Substitutions in an antibody Fv directed at a bacterial chagasin-domain protein

A tryptophan on a loop is the most distinctive residue of this site on a bacterial proteinase inhibitor I42 chagasin domain-containing protein. All structures and effects on binding are model predictions, and none has been tested by assay.

Target: MGEKFKIALDSNPTTGYQWELSEPLDESIVKLIGSEYISDKPITIGSGGVEVWTFEAVGEGETEISMAYVRSWEKDVEPAQSKTLKVTVKNK

Starting Fv: VH: EVQLVESGGGLVQPGGSLRLSCAASGFPSIRLEMHWVRQAPGKGLEWVAYINANVGVTYYADSVKGRFTISADTSKNTAYLQMNSLRAEDTAVYYCARVNILLPYKNKPLAYWGQGTLVTVSS VL: DIQMTQSPSSLSASVGDRVTITCRASQSIGSYLAWYQQKPGKAPKLLIYSASTLQSGVPSRFSGSRSGTDFTLTISSLQPEDFATYYCQQSYSGPLYTFGQGTKVEIK

The predicted pose of the binder on its target:
């Protein structure tokens, strides 16, 4: 398809946490384009915002995008949050 | 065509300063995480520093703490290593390296490396 | 600090030989270990991560294994392009990584 889609995730990087992939993408179906952080307004010390992750549909099929809200250096610690998004890509 | 390109190496006297740059291109447009790893002539690899510009986290090897400062300009997708109070033992090829963010967060090896830039600290 | 001790420091081998290189962690690091190959004048290249997972594009003659704090890189049948220096690296205390001192594989 080549169409891009976005996922918005609440995030507060001042806590050291950020969203990361917790399972590999099926790159035959979806491809990561990028992510950016958009602060809540008004900006204050310790305020949070939204991580916006952009993906592109590149092949037909069904897959899941699995993400975890973590400090990536903390091994063997349960994520503070987890999210799984089911993605279906159809041609036409 | 992912690419990391270091620059800023050169010859400097002990006690001097240099600033290295690492420009990233061809990666997904995402938060900048970067490592610096150095290799003295004929020696092994030594991890030096890390930055995650999104969360404001930096870490340094003990051998460079207080002398080196890592920073980033996310708008230019570039990381920097400011090296002050240089010593002869800082002579090395300096590589920037980056994890593959497409790998799950628990499995973050240094998948991408630049070509390296030589720093020589000599009288 | 987590120290990584590689052995041997160097070895000589012939094309077709089975080569093993070991790396021992000074403490438990789970499977958070990577192996890199470096040829003279080149940057390191990732071979294996998570102790045993082969990086995309790496030939299947390379394999990794773990027993407790001991890790092994095996090349099942050495090829001419495999003469290089190999490094292990722990990522357990990431982002504070530690490398082993390297193992040079030379032609006999």

Numbering runs sequentially along each chain. Binder residues are marked heavy or light, and the starting Fv is the first lead.

Design 1. According to the prediction, heavy Y105R binds the target worse than the current lead. The tyrosine, in CDR-H3, lies against target E20, S22, A68 and V70, and its backbone hydrogen-bonds to target L21. The variant cannot be placed reliably, but arginine is plausibly a poor replacement for a ring on this partly nonpolar surface.

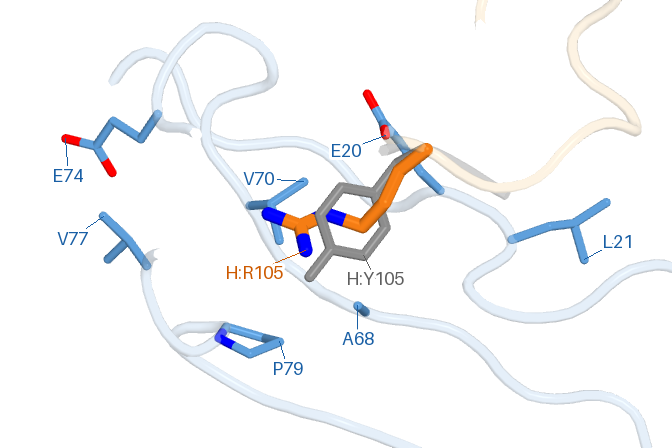
Heavy Y105R near target E20, L21, A68 and V70, with the old side chain gray, the new one orange and target residues blue. Here and below, any dashes link polar atoms that lie close in one sampled model; the text goes by what most predictions agree on, which may be fewer bonds.

Design 2. In this binder, heavy E33R/V55T with light G94L greatly reduces predicted binding. Originally, heavy E33 sits near the like-charged target E20, heavy V55 covers target P13, G16 and Q18, and light G94 grazes target W73 and K75. Arginine might seem suited to that glutamate, but without a dependable pose or separate variants, the loss cannot be assigned.

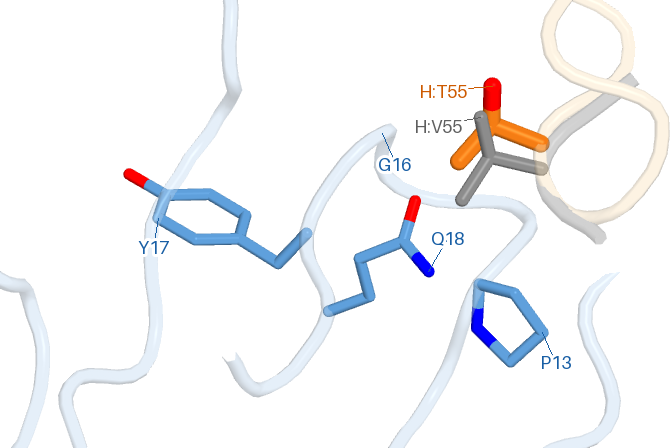
Heavy V55T near target P13, G16, Y17 and Q18.

Design 3. The heavy R31W/Y105R variant shows far poorer predicted binding. Heavy R31, in CDR-H1, hydrogen-bonds to target Q18 and the W19 backbone and forms a salt bridge with target E51, which tryptophan cannot do. The new pose is uncertain, but a larger loss than with Y105R alone suggests that R31 matters.

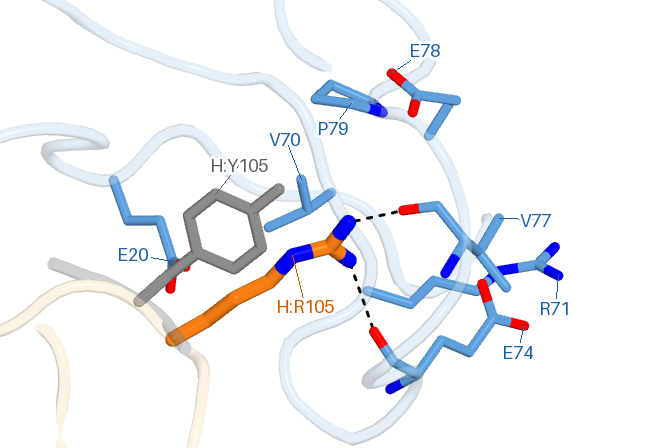
Heavy Y105R near target E20, V70, E74 and V77.

Design 4. Heavy P28T/N107D leaves computed affinity essentially unaltered. The proline rests on target L32, whereas threonine only skims target I33, G34 and S35. Heavy position 107 has no persistent contact either way, and light Y32 loses its hydrogen bond to target D76. These losses appear tolerable, and the lead stays.

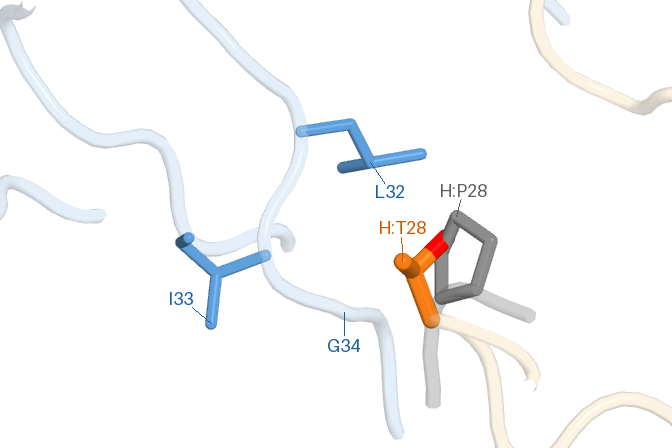
Heavy P28T near target L32, I33 and G34.

Design 5. Heavy V57N is predicted to bind better than the current lead, and replaces it. The CDR-H2 valine touches target W73, while asparagine makes no lasting contact. Instead, heavy Y50 and K108 meet W73, heavy N54 hydrogen-bonds to target Q18, and heavy E33 is no longer close to target E20. This rearrangement may outweigh the light Y32 and Y92 contacts lost at target D76 and K75.

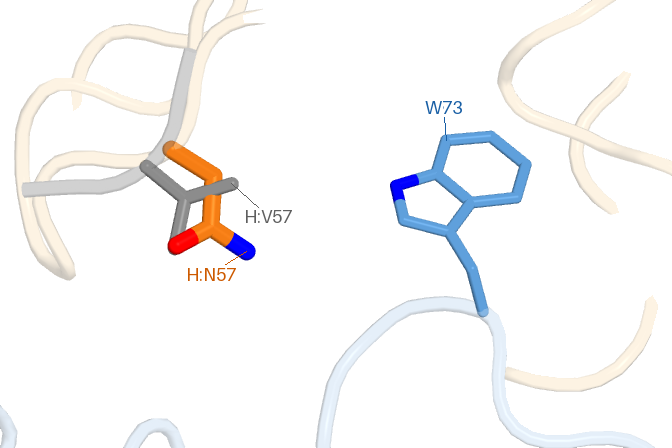
Heavy V57N near target W73.

Design 6. Heavy S29H/Y50L reduces modelled binding. Heavy S29 makes backbone hydrogen bonds with target I33 and S35, and heavy Y50 both touches and hydrogen-bonds to target W73. Neither replacement keeps a steady contact, and heavy E33 again approaches target E20. This design alone cannot separate the substitutions.

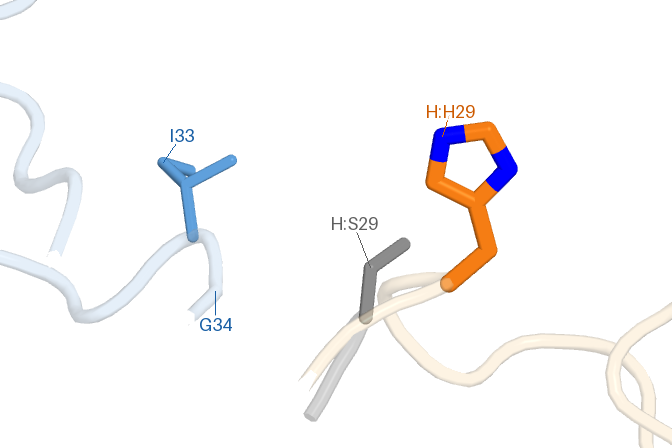
Heavy S29H near target I33 and G34.

Design 7. The heavy S29H variant shows roughly unchanged predicted binding and is not kept. Histidine loses the backbone bonds and only brushes target I33 to S35, while heavy R31 pairs with target E51 and heavy I101 meets target W53. The loss in design 6 therefore probably stems from Y50L, which removes both ring and hydroxyl beside target W73.

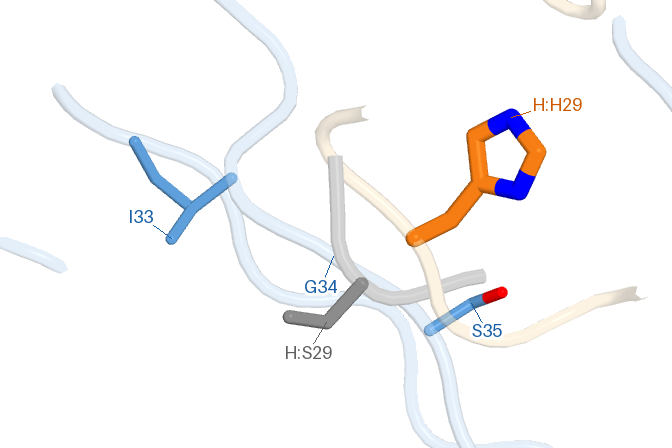
Heavy S29H near target I33, G34 and S35.

Design 8. Light Y92L has no appreciable effect on computed affinity, and the lead stays. In CDR-L3, leucine lies against target K75, which the tyrosine hardly reaches in the current lead. Closer nonpolar contact with this lysine seems to add little.

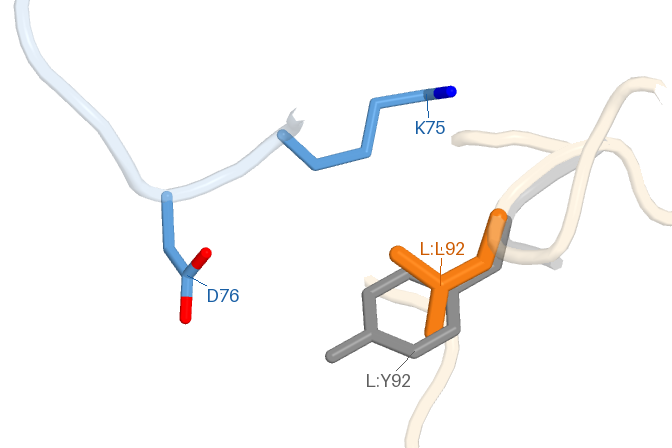
Light Y92L near target K75 and D76.

Design 9. According to the prediction, heavy N54H with light S91D binds better than the current lead, and both are carried forward. Histidine trades a hydrogen bond to target Q18 for ring contact with target P13 and Y37. Light position 91 goes from grazing target K75 to a backbone hydrogen bond with it, and light Y92 regains contact there. Either substitution could supply the gain.

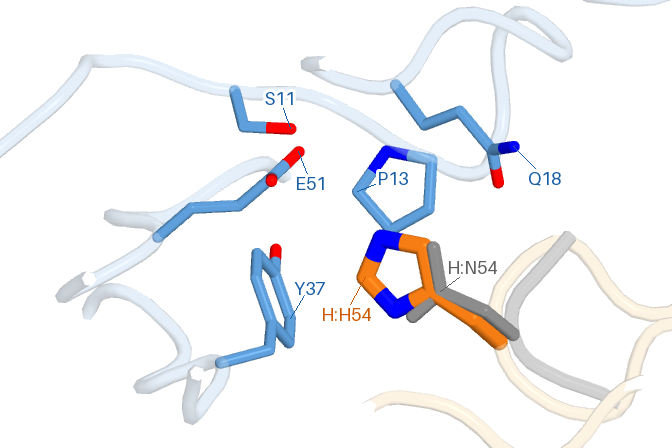
Heavy N54H near target P13, Q18 and Y37.

Design 10. Heavy L103T/N107D with light Y97L boosts predicted binding, giving a new lead. Heavy position 103 loses a marginal contact with target L21, heavy 107 still makes none, and light 97 largely withdraws from target W73. These changes do not explain the gain, which may be indirect: the heavy R31 salt bridge to target E51 and the light Y32 hydrogen bond to target D76 both return.

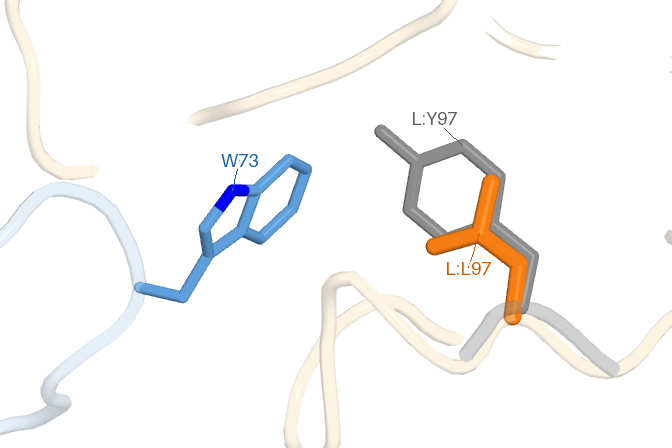
Light Y97L near target W73.

Design 11. The heavy I30S variant shows about the same modelled binding and is not adopted. Isoleucine leans on target S35, whereas serine bonds to it backbone to backbone and touches target E36. Heavy P28 also gains a backbone bond to target S35, perhaps offsetting the loss of the heavy S29 bonds and the heavy R31 bond to target Q18.

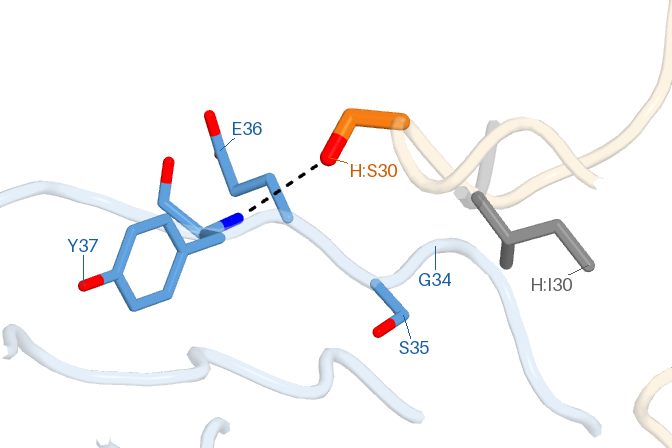
Heavy I30S near target G34, S35, E36 and Y37.

Design 12. Heavy P28T/P109A decreases predicted affinity. Threonine leaves target L32 for a backbone bond with target S35, and heavy R31 loses its bond to target Q18. Neither residue at heavy 109 holds a target contact. Since P28T was tolerated in design 4, that proline may help shape CDR-H3, although P109A is never tried alone.

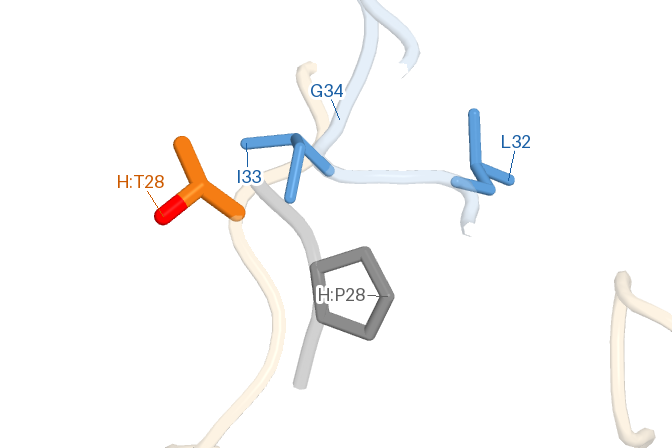
Heavy P28T near target L32, I33 and G34.

Design 13. Heavy L102E is predicted to bind far worse than the current lead. The CDR-H3 leucine nestles against target L25 and L32. Glutamate retains only the L32 contact and brings its charge close to target E27. A charged group on a hydrophobic patch, compounded by repulsion, probably accounts for the loss.

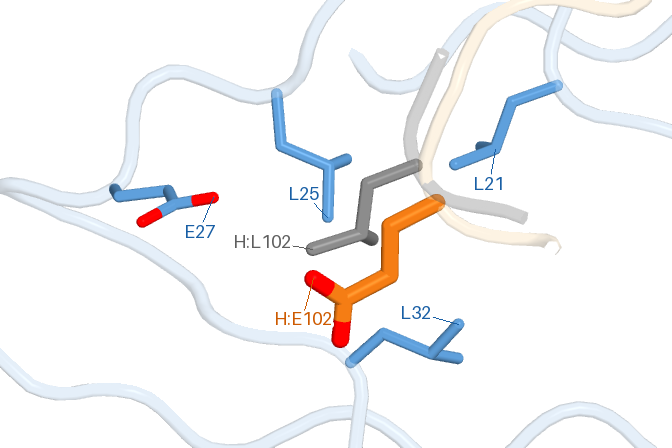
Heavy L102E near target L21, L25, E27 and L32.

Design 14. In this binder, heavy P104Y reduces computed binding. The proline fits against target S22, E23 and P24, while tyrosine gives up these contacts and only grazes target L21. This stretch apparently suits a compact residue that also restrains the CDR-H3 backbone.

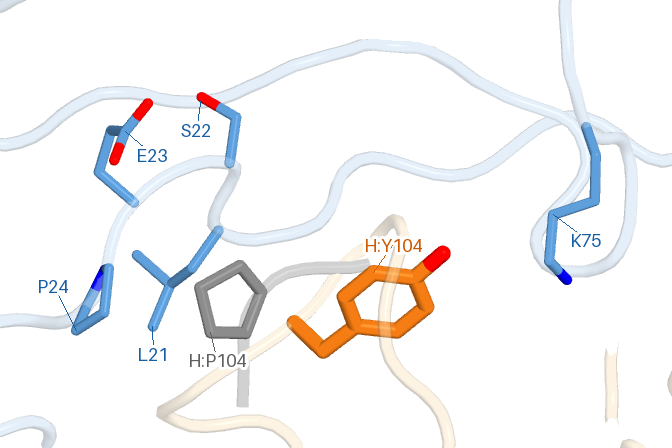
Heavy P104Y near target L21, S22, E23 and P24.

Design 15. The light P95L variant shows poorer predicted binding. Both residues touch target W73, so the local contacts do not explain the result. Proline may hold CDR-L3 in a useful shape. Hydrogen bonds also shift in CDR-H1, but similar shifts were tolerated in design 11.

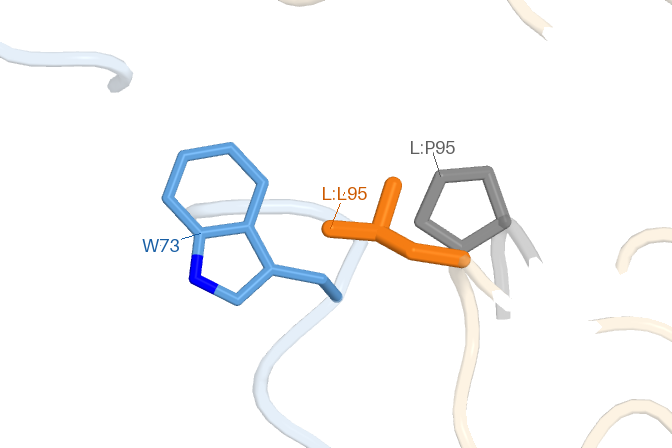
Light P95L near target W73.

Design 16. Heavy L102K/K108D sharply decreases predicted affinity. Heavy K102 forms a salt bridge with target E27 but abandons target L25 and L32. Heavy D108 pairs with target K75, giving up the lysine's salt bridge to target E20 and its contacts with target S72 and W73. The new ion pairs seem unable to replace what is lost, though each substitution's share is unknown.

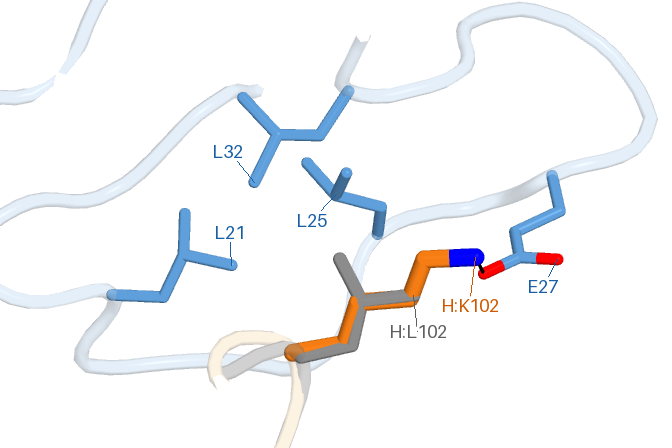
Heavy L102K near target L21, L25, E27 and L32.

Design 17. According to the prediction, heavy I30T binds much as the current lead does, and it is not kept. Like serine, threonine exchanges side-chain contact with target S35 for a backbone bond, while heavy P28 gains a bond and heavy S29 and R31 lose some. This position evidently does not need a hydrophobic side chain.

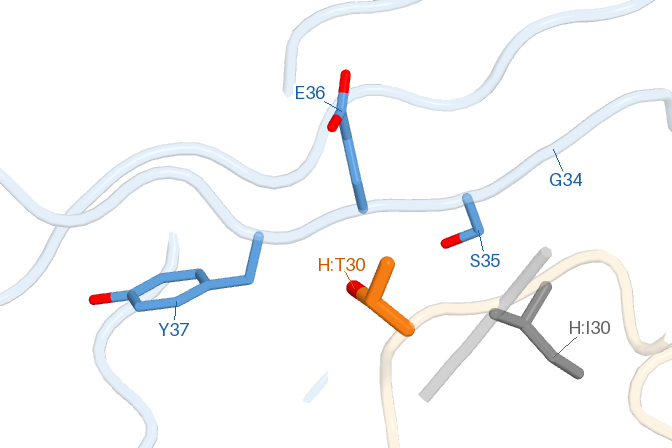
Heavy I30T near target G34, S35, E36 and Y37.

Design 18. Heavy R31K/P104L with light Y32H greatly reduces modelled binding. Lysine keeps the links to target W19 and E51 but loses the hydrogen bond to target Q18. Leucine preserves the proline's contacts, and histidine still touches target K75 but no longer bonds to target D76. Lost hydrogen bonds and a looser CDR-H3 may contribute, yet the contacts hardly explain so large a drop.

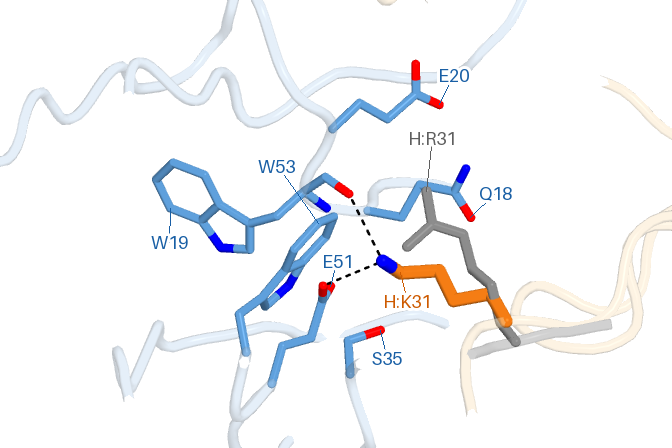
Heavy R31K near target Q18, W19 and E51.

The best design overall is design 10, which carries heavy N54H/V57N/L103T/N107D and light S91D/Y97L. It is predicted to bind far better than the starting Fv, with moderate confidence in the modelled interface.

Final Fv: VH: EVQLVESGGGLVQPGGSLRLSCAASGFPSIRLEMHWVRQAPGKGLEWVAYINAHVGNTYYADSVKGRFTISADTSKNTAYLQMNSLRAEDTAVYYCARVNILTPYKDKPLAYWGQGTLVTVSS VL: DIQMTQSPSSLSASVGDRVTITCRASQSIGSYLAWYQQKPGKAPKLLIYSASTLQSGVPSRFSGSRSGTDFTLTISSLQPEDFATYYCQQDYSGPLLTFGQGTKVEIK

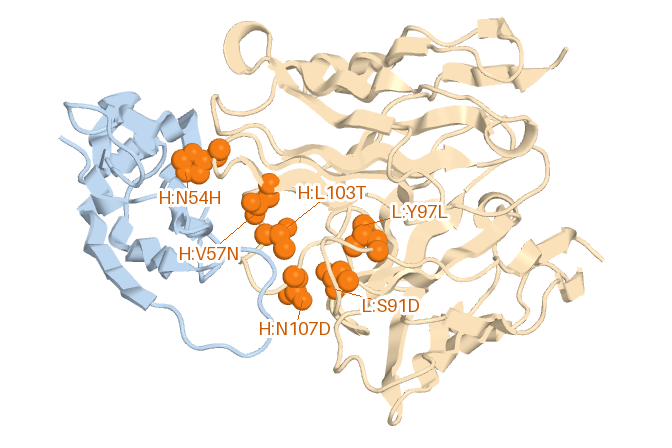
The final complex, with the target pale blue, the binder pale orange and side chains that differ from the start as orange spheres.

Against this target, the predictions most clearly favor a CDR-H3 with a hydrophobic residue at heavy 102 for target L25 and L32, proline at heavy 104 along target S22 to P24, and tyrosine at heavy 105 over target A68 and V70. Around target W73, they favor heavy Y50 and light P95, with asparagine preferred to valine at heavy 57.

Evidence from combined substitutions supports arginine at heavy 31 for target Q18, W19 and E51, and lysine at heavy 108 for target E20. It also supports histidine at heavy 54 against target P13 and Y37, and light D91 and Y32 beside target K75 and D76.

Heavy 28 to 30 and light 92 appear tolerant of the substitutions tried. The predictions disfavor charge at heavy 102 or 105, replacing the prolines at heavy 104 or light 95, and trading established contacts for new salt bridges.